User: How can a nanobody grip a site that mixes polar backbone, greasy side chains and charged groups? The target is acetolactate synthase from Paracoccaceae, possibly just one domain of it.

Target sequence: MMRFVPIMALAVCYGVTAQAGFPKVPSNQMFELFQEGVLDEADNGRVYYLGLIAPEIAKGARVGYEAANKDIDVLCEHYALAKAMVPKDGGTPAHEVIIRLMDRAVEYGEVNPAVRQYMGFFDISKGTCVWH

Starting nanobody: QVQLQESGGGLVQAGGSLRLSCAASGIASGTRSVAWYRQTPGKQRERIAIIRRRGSTTYVDSVKGRFTISRDDAKNTMYLQMNSLIPEDTAVYYCNLRAHTEDWSGEFWGRGTQVTVSS

In silico complex, binder last:
């Protein structure tokens, strides 16, 4: 719970809203950026977080678990990895990437069982996205 | 919905052993990764052991050879066997579950259990 001690989790990437610029993903779904930032996890190093609103994963919509995970893999390799390795804050590269797709916004560190979401957790210490 | 509860913490003399358990309730089926974290006052929480979705394990150097993470999927419980304890192992220990189901994936945290190792 507390790794998301408000110290770092809430201090990054303010003011970013819906934007074009995500890579084309296998499901062809579109995303809106909700939260993006780097988390400091003490001796484990830093973690890059990408929280995206993805309406097409909603209950009854067209993108399910398998398609969402394939999209998350592409988002890690072709969007998050580069940002995690050269963080905007000029600090140490992240060693992990977390990608969250959600059908409506939930703050990082919060859980809402009514929200449909799929998350990916990646080790990037070797320069590629490897699922945990 | 999903709740995690750690147990097995307490006071133990240096050189001793403890076994921590983390019981999960409200579980959906699916693949999981499980981890143990610890936190000492004034420091950030650190992951000390993980079993990944595909079964590989990783430990931080300070616990390698002394601690063993394991899981019993039938009981929805994970464990941390802690041997050869030293005072530096004194911390609050948290279990962490990352779950992936057809309808939902994300992570959950336990509330923590105190381990105190006296010299």

Advisor: Binding strips water from both surfaces, so buried polar groups need new partners and nonpolar groups need a close fit. All structures here are computer models, and every effect on binding is predicted from them rather than measured. Numbering runs sequentially along each chain, not by an antibody scheme.

User: What happens with tyrosine in place of the binder's Gly106, in CDR3?

Advisor: The predicted effect is strongly negative. Glycine only grazes the target's Gln117, Met119 and Phe121, and the mutant has no reliable binding pose. The ring may lack room, or the loop may need glycine's backbone freedom.

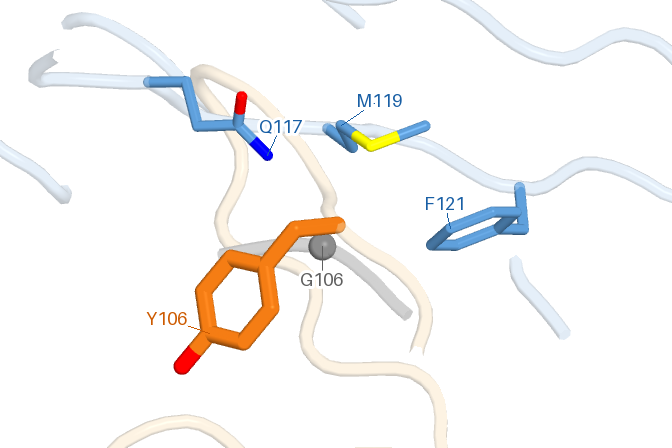
Tyrosine in place of Gly106, overlaid on the earlier pose near target Gln117, Met119 and Phe121, with the old side chain gray, the new orange and the target blue. Dashes in these pictures mark polar contacts in a single prediction; the text follows the consensus of the predictions, so the two can differ.

User: And that tyrosine together with leucine in place of Arg52, in CDR2?

Advisor: This pair also has a strongly negative predicted effect. Arg52 packs against and hydrogen-bonds to the target's His132, but the mutant cannot be placed with confidence. Tyrosine alone does similar damage, so this says little about leucine.

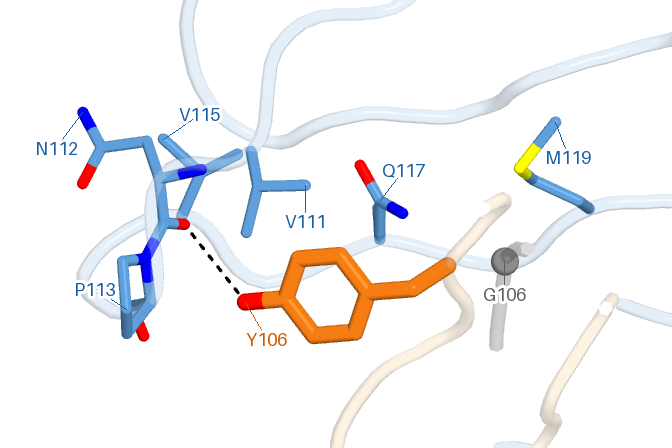
Tyrosine in place of Gly106, with target Val111, Gln117 and Met119.

User: How about glutamate in place of Ser105, in CDR3?

Advisor: The prediction is heavily negative. Ser105 pairs backbone to backbone with the target's Gln117 and also hydrogen-bonds to the backbone of Met119, both in a strand. A longer, charged side chain probably cannot fit this arrangement, and the binding geometry becomes uncertain.

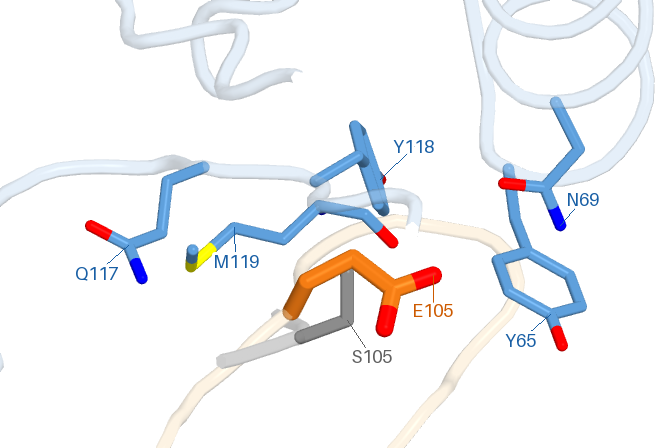
Glutamate in place of Ser105, overlaid on the earlier pose near target Gln117, Tyr118 and Met119.

User: What does glycine in place of Trp104 do?

Advisor: Its predicted effect is negative. The CDR3 tryptophan lies against the target's Gln117, and without it no dependable pose emerges. Glycine removes a broad packing surface and may loosen the loop.

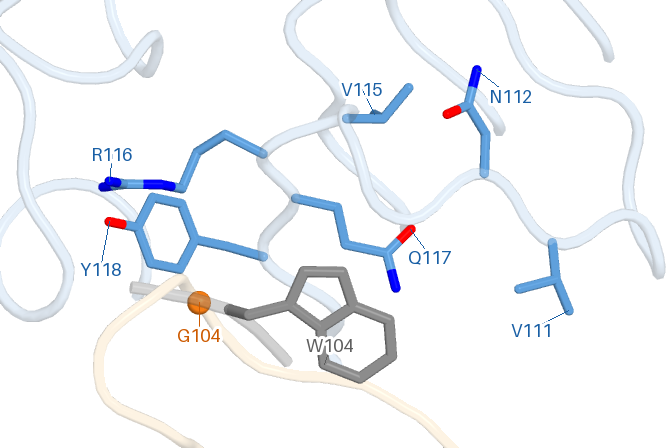
Glycine in place of Trp104, with target Val115, Arg116 and Gln117.

User: And glycine in place of Ser105?

Advisor: That comes out negative in the prediction too. Glycine could still pair with the target's Gln117 through its backbone, yet the model finds no convincing placement. Smallness alone seems insufficient, which suggests serine's hydroxyl matters.

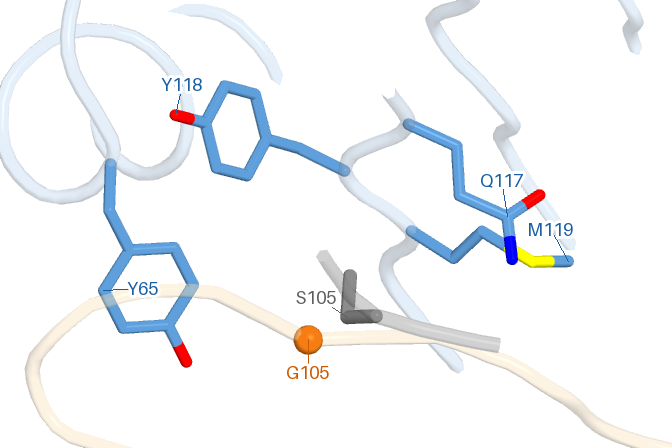
Glycine in place of Ser105, with target Gln117, Tyr118 and Met119.

User: What about glutamate in place of Gly106?

Advisor: The computed effect is sharply negative. Glycine's light touch on the target strand gives way to an unresolved pose. Since both aromatic and acidic replacements fare badly, crowding or backbone shape is the likely shared problem.

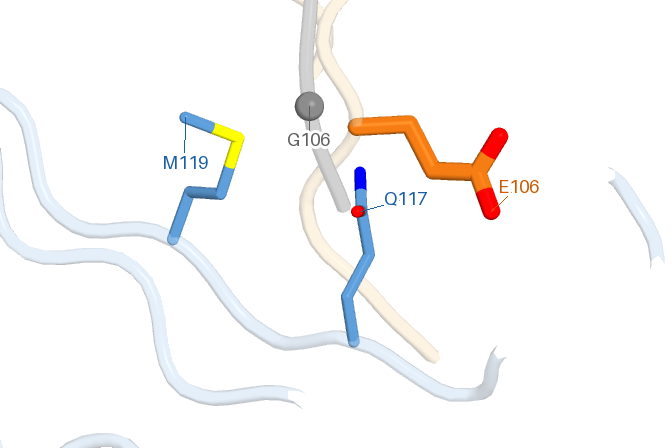
Glutamate in place of Gly106, with target Gln117 and Met119.

User: Suppose leucine goes in place of Arg52, and glutamate in place of Asp103 in CDR3?

Advisor: The predicted effect is positive, and this mutant becomes the working design. Leu52 still packs against the target's His132, without arginine's hydrogen bond. Glu103 keeps the backbone hydrogen bond to the target's Arg116 but loses aspartate's salt bridge and packing there.

Elsewhere, binder Gln1 gains packing on target Pro113, and binder Glu46 on target Glu41 and Ala42. The complex may settle differently, with the lost polar bonds worth little near water. Neither change can take the credit alone.

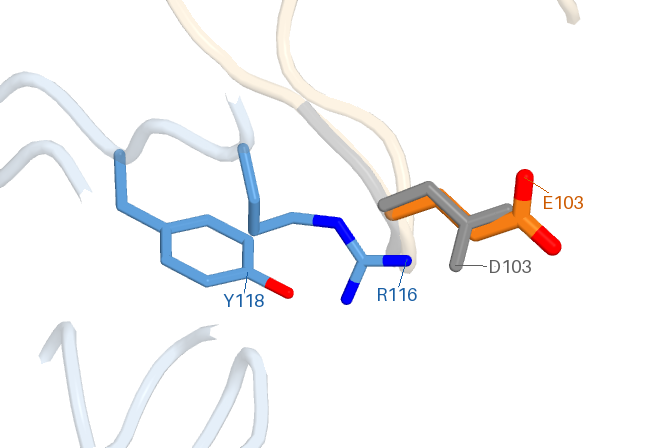
Glutamate in place of Asp103, with target Arg116 and Tyr118.

User: On that design, what about glutamine in place of Ser105 and phenylalanine in place of Gly106?

Advisor: Together they have a strongly negative predicted effect. Ser105 now pairs backbones with both Gln117 and Met119 of the target, while the mutant has no trustworthy pose. Either larger side chain could push the loop off that strand.

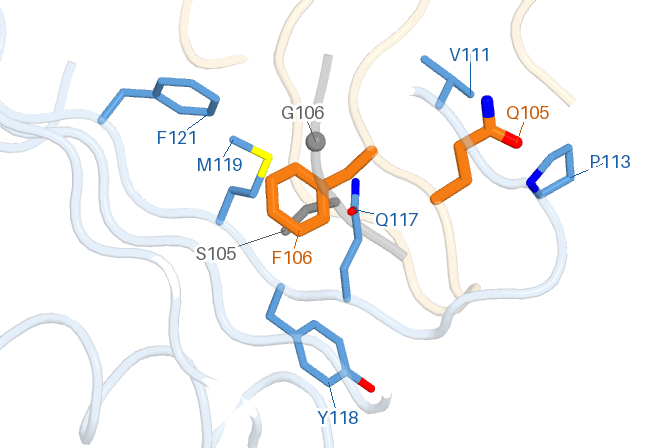
Glutamine in place of Ser105 and phenylalanine in place of Gly106, with target Gln117, Met119 and Phe121.

User: And aspartate in place of Ser105?

Advisor: The modelled effect is deeply negative, with no clear pose to replace serine's hydrogen-bond network. Aspartate is shorter than glutamate, but it still brings charge near the target backbone and cannot donate a hydrogen bond as a hydroxyl does.

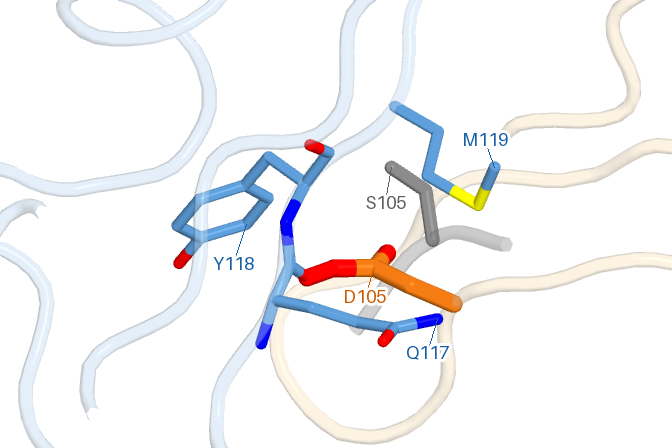
Aspartate in place of Ser105, with target Gln117, Tyr118 and Met119.

User: What follows from phenylalanine in place of Arg53, in CDR2, and arginine in place of Glu107, in CDR3?

Advisor: A large negative effect is predicted. Arg53 only brushes the target's Trp131 and His132, while Glu107 packs against its Phe121. The mutant's position is uncertain. Reversing the charge at 107 is a plausible cause, but the two changes are not separated.

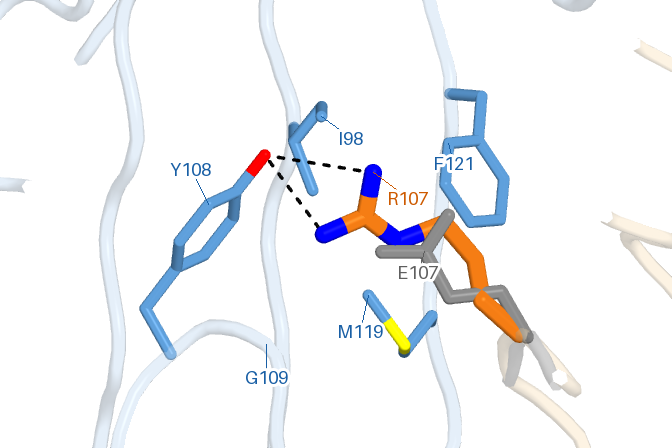
Arginine in place of Glu107, with target Tyr108, Met119 and Phe121.

User: How does tyrosine in place of Gly106 fare on the current working design?

Advisor: Again the predicted effect is strongly negative. Glycine still skims the target's Gln117, Met119 and Phe121, and tyrosine still yields no secure pose. A residue that makes little contact need not have spare room around it.

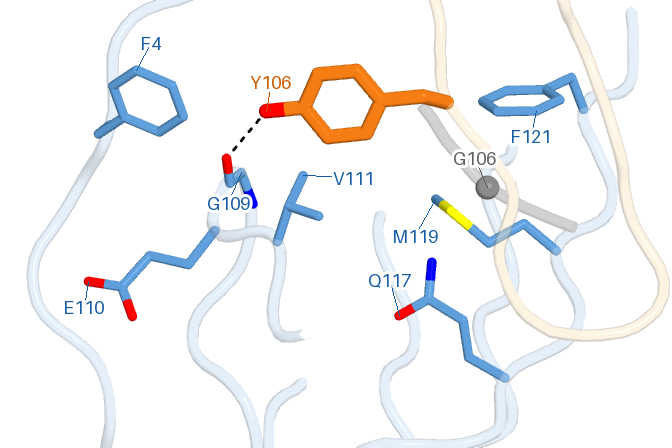
Tyrosine in place of Gly106, with target Val111, Gln117, Met119 and Phe121.

User: What about leucine in place of Glu107?

Advisor: The prediction is very negative. Glutamate rests against the target's Phe121, which might seem to suit leucine, yet the model cannot settle the mutant on the site. Glutamate's unbranched shape or polar tip may be needed.

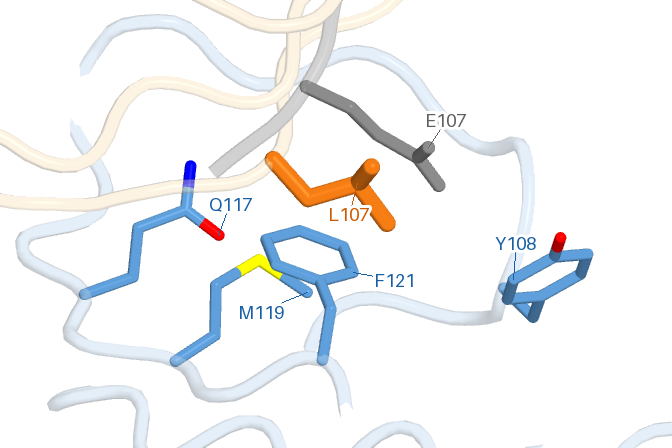
Leucine in place of Glu107, with target Tyr108, Met119 and Phe121.

User: And glycine in place of Trp104 on this design?

Advisor: Here the predicted effect is strongly negative. Tryptophan packs against the target's Gln117 and hydrogen-bonds to the backbone of its Val115, whereas glycine merely skirts Arg116, Gln117 and Tyr118. The indole appears to supply both surface and a hydrogen-bond donor.

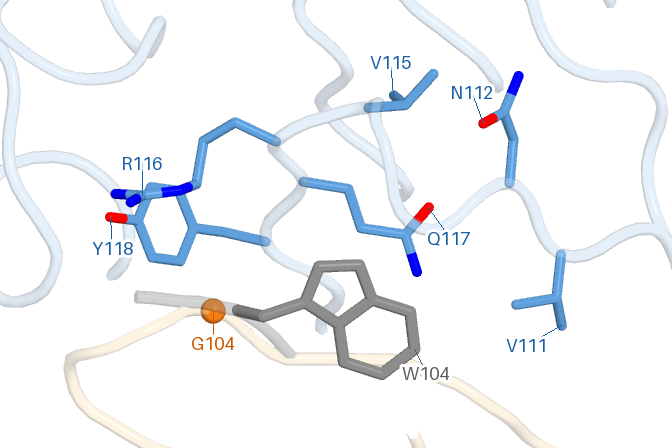
Glycine in place of Trp104, with target Val115, Arg116, Gln117 and Tyr118.

User: What about tyrosine in place of Arg53, with leucine in place of Phe108 in CDR3?

Advisor: The pair's computed effect is negative. Tyr53 makes no lasting target contact, while Leu108 packs on the target's Val111 as phenylalanine does. Binder His100 leaves target Phe121 for Tyr65 and Trp131, and binder Arg32 gains a hydrogen bond to the backbone of target His132. That rearrangement may be costly, but it cannot be pinned on either change.

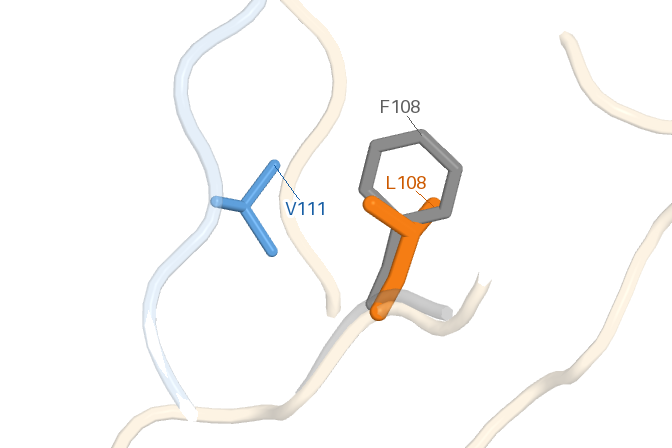
Leucine in place of the binder's Phe108, with target Val111.

User: How does asparagine in place of Ser105 do?

Advisor: Its predicted effect is markedly negative. Asparagine packs against the target's Tyr65, Tyr118 and Met119, and hydrogen-bonds to Asn69 and the Met119 backbone. However, the backbone pairing with Gln117 and Met119 disappears, as does binder Glu46's hydrogen bond to the backbone of target Asp43. New side-chain contacts apparently cannot make up for that pairing.

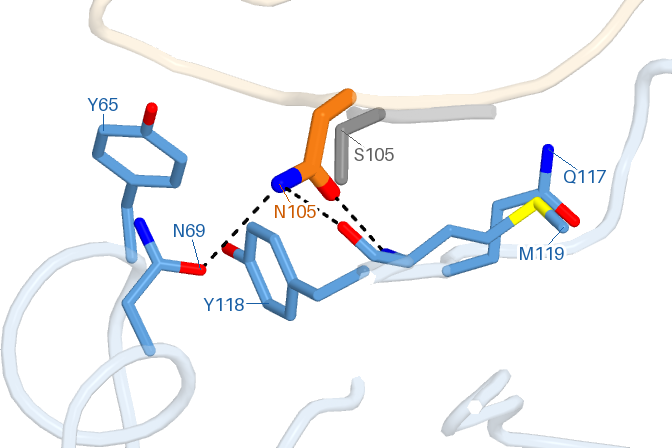
Asparagine in place of Ser105, with target Tyr65, Asn69, Tyr118 and Met119.

User: And phenylalanine in place of Ser105, with alanine in place of Gly106?

Advisor: The effect is predicted to be severely negative. The original pair lies along the target's Gln117 and Met119, while the mutant has no well-defined pose. Losing the hydroxyl and adding a ring could suffice, so alanine's own effect is unknown.

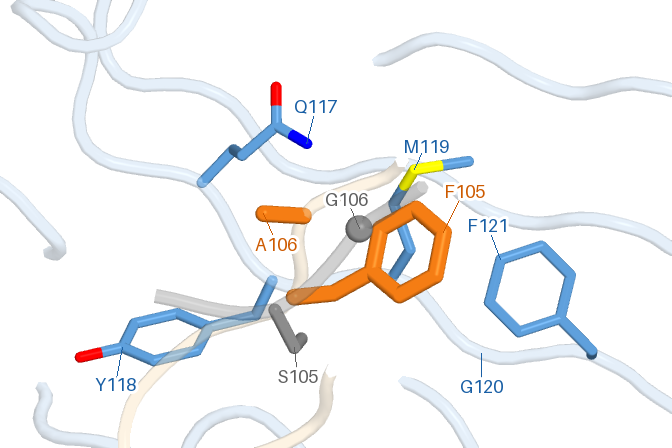
Phenylalanine in place of Ser105 and alanine in place of Gly106, overlaid on the earlier pose near target Gln117, Met119 and Phe121.

User: What does phenylalanine in place of His100, in CDR3, do?

Advisor: It has a positive predicted effect and is carried into the working design. Both rings pack against the target's Phe121, and binder Glu46 gains packing on target Asp43. Phenylalanine probably suits its nonpolar neighbor better, having no ring nitrogens to pull out of water.

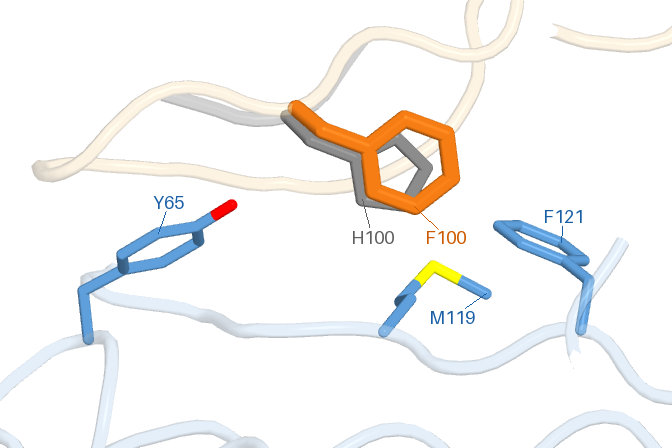
Phenylalanine in place of His100, with target Tyr65, Met119 and Phe121.

User: And tyrosine in place of Glu107?

Advisor: The prediction is strongly negative. In this working design, Glu107 hydrogen-bonds to the target's Tyr108 as well as packing on Phe121, while the mutant lacks a credible pose. Like leucine, tyrosine cannot offer a slender chain ending in a carboxylate.

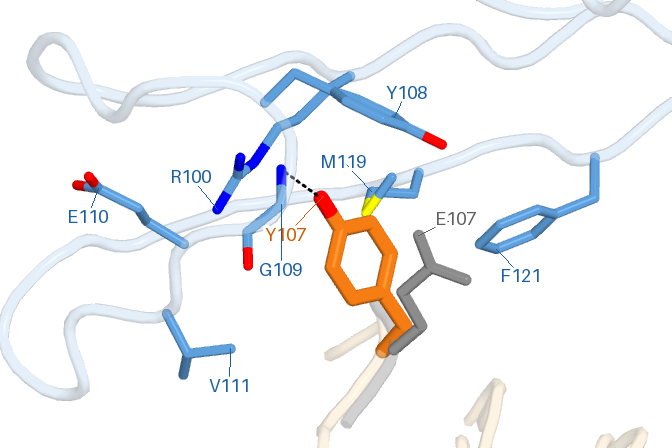
Tyrosine in place of Glu107, with target Tyr108, Met119 and Phe121.

User: Which design is best overall?

Advisor: The one with leucine in place of Arg52, phenylalanine in place of His100 and glutamate in place of Asp103. Its predicted binding is far better than the start's, and its interface is modelled with confidence.

Final sequence: QVQLQESGGGLVQAGGSLRLSCAASGIASGTRSVAWYRQTPGKQRERIAIILRRGSTTYVDSVKGRFTISRDDAKNTMYLQMNSLIPEDTAVYYCNLRAFTEEWSGEFWGRGTQVTVSS

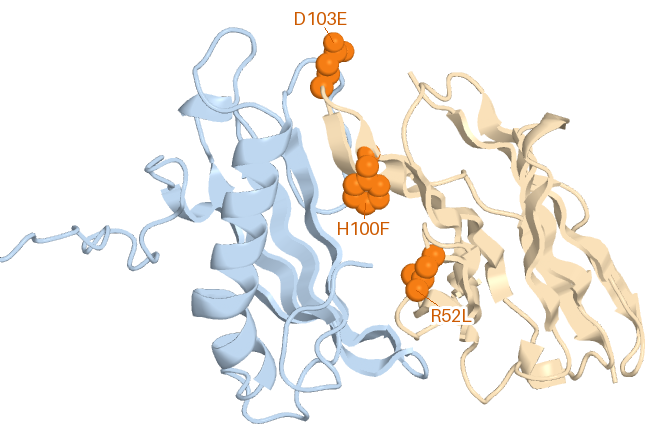
The final complex, with the target pale blue, the binder pale orange and the side chains that differ from the start as orange spheres.

User: So what does this target want from a binder?

Advisor: The predictions favor a CDR3 that lies closely along the target strand from Gln117 to Phe121. That means a large ring at binder position 104, serine's small hydroxyl at 105 and glycine at 106. Around target Phe121, they favor a nonpolar ring at 100 and glutamate at 107, which also reaches target Tyr108. Leu52 and Glu103 are favored as a pair.

Other modelled contacts support this core, though none is tested alone. Binder Arg47 and Arg98 form salt bridges with target Glu96, binder Phe108 covers target Val111, and framework Glu46 lies along target Glu41 to Asp43, despite the like charge of Asp43.

The predictions argue against bulk or charge at 105 and 106, stripping the side chain from 104 or 105, and trading Glu107 for a greasier residue. Above all, they favor preserving the backbone pairing with the target strand over adding side-chain contacts.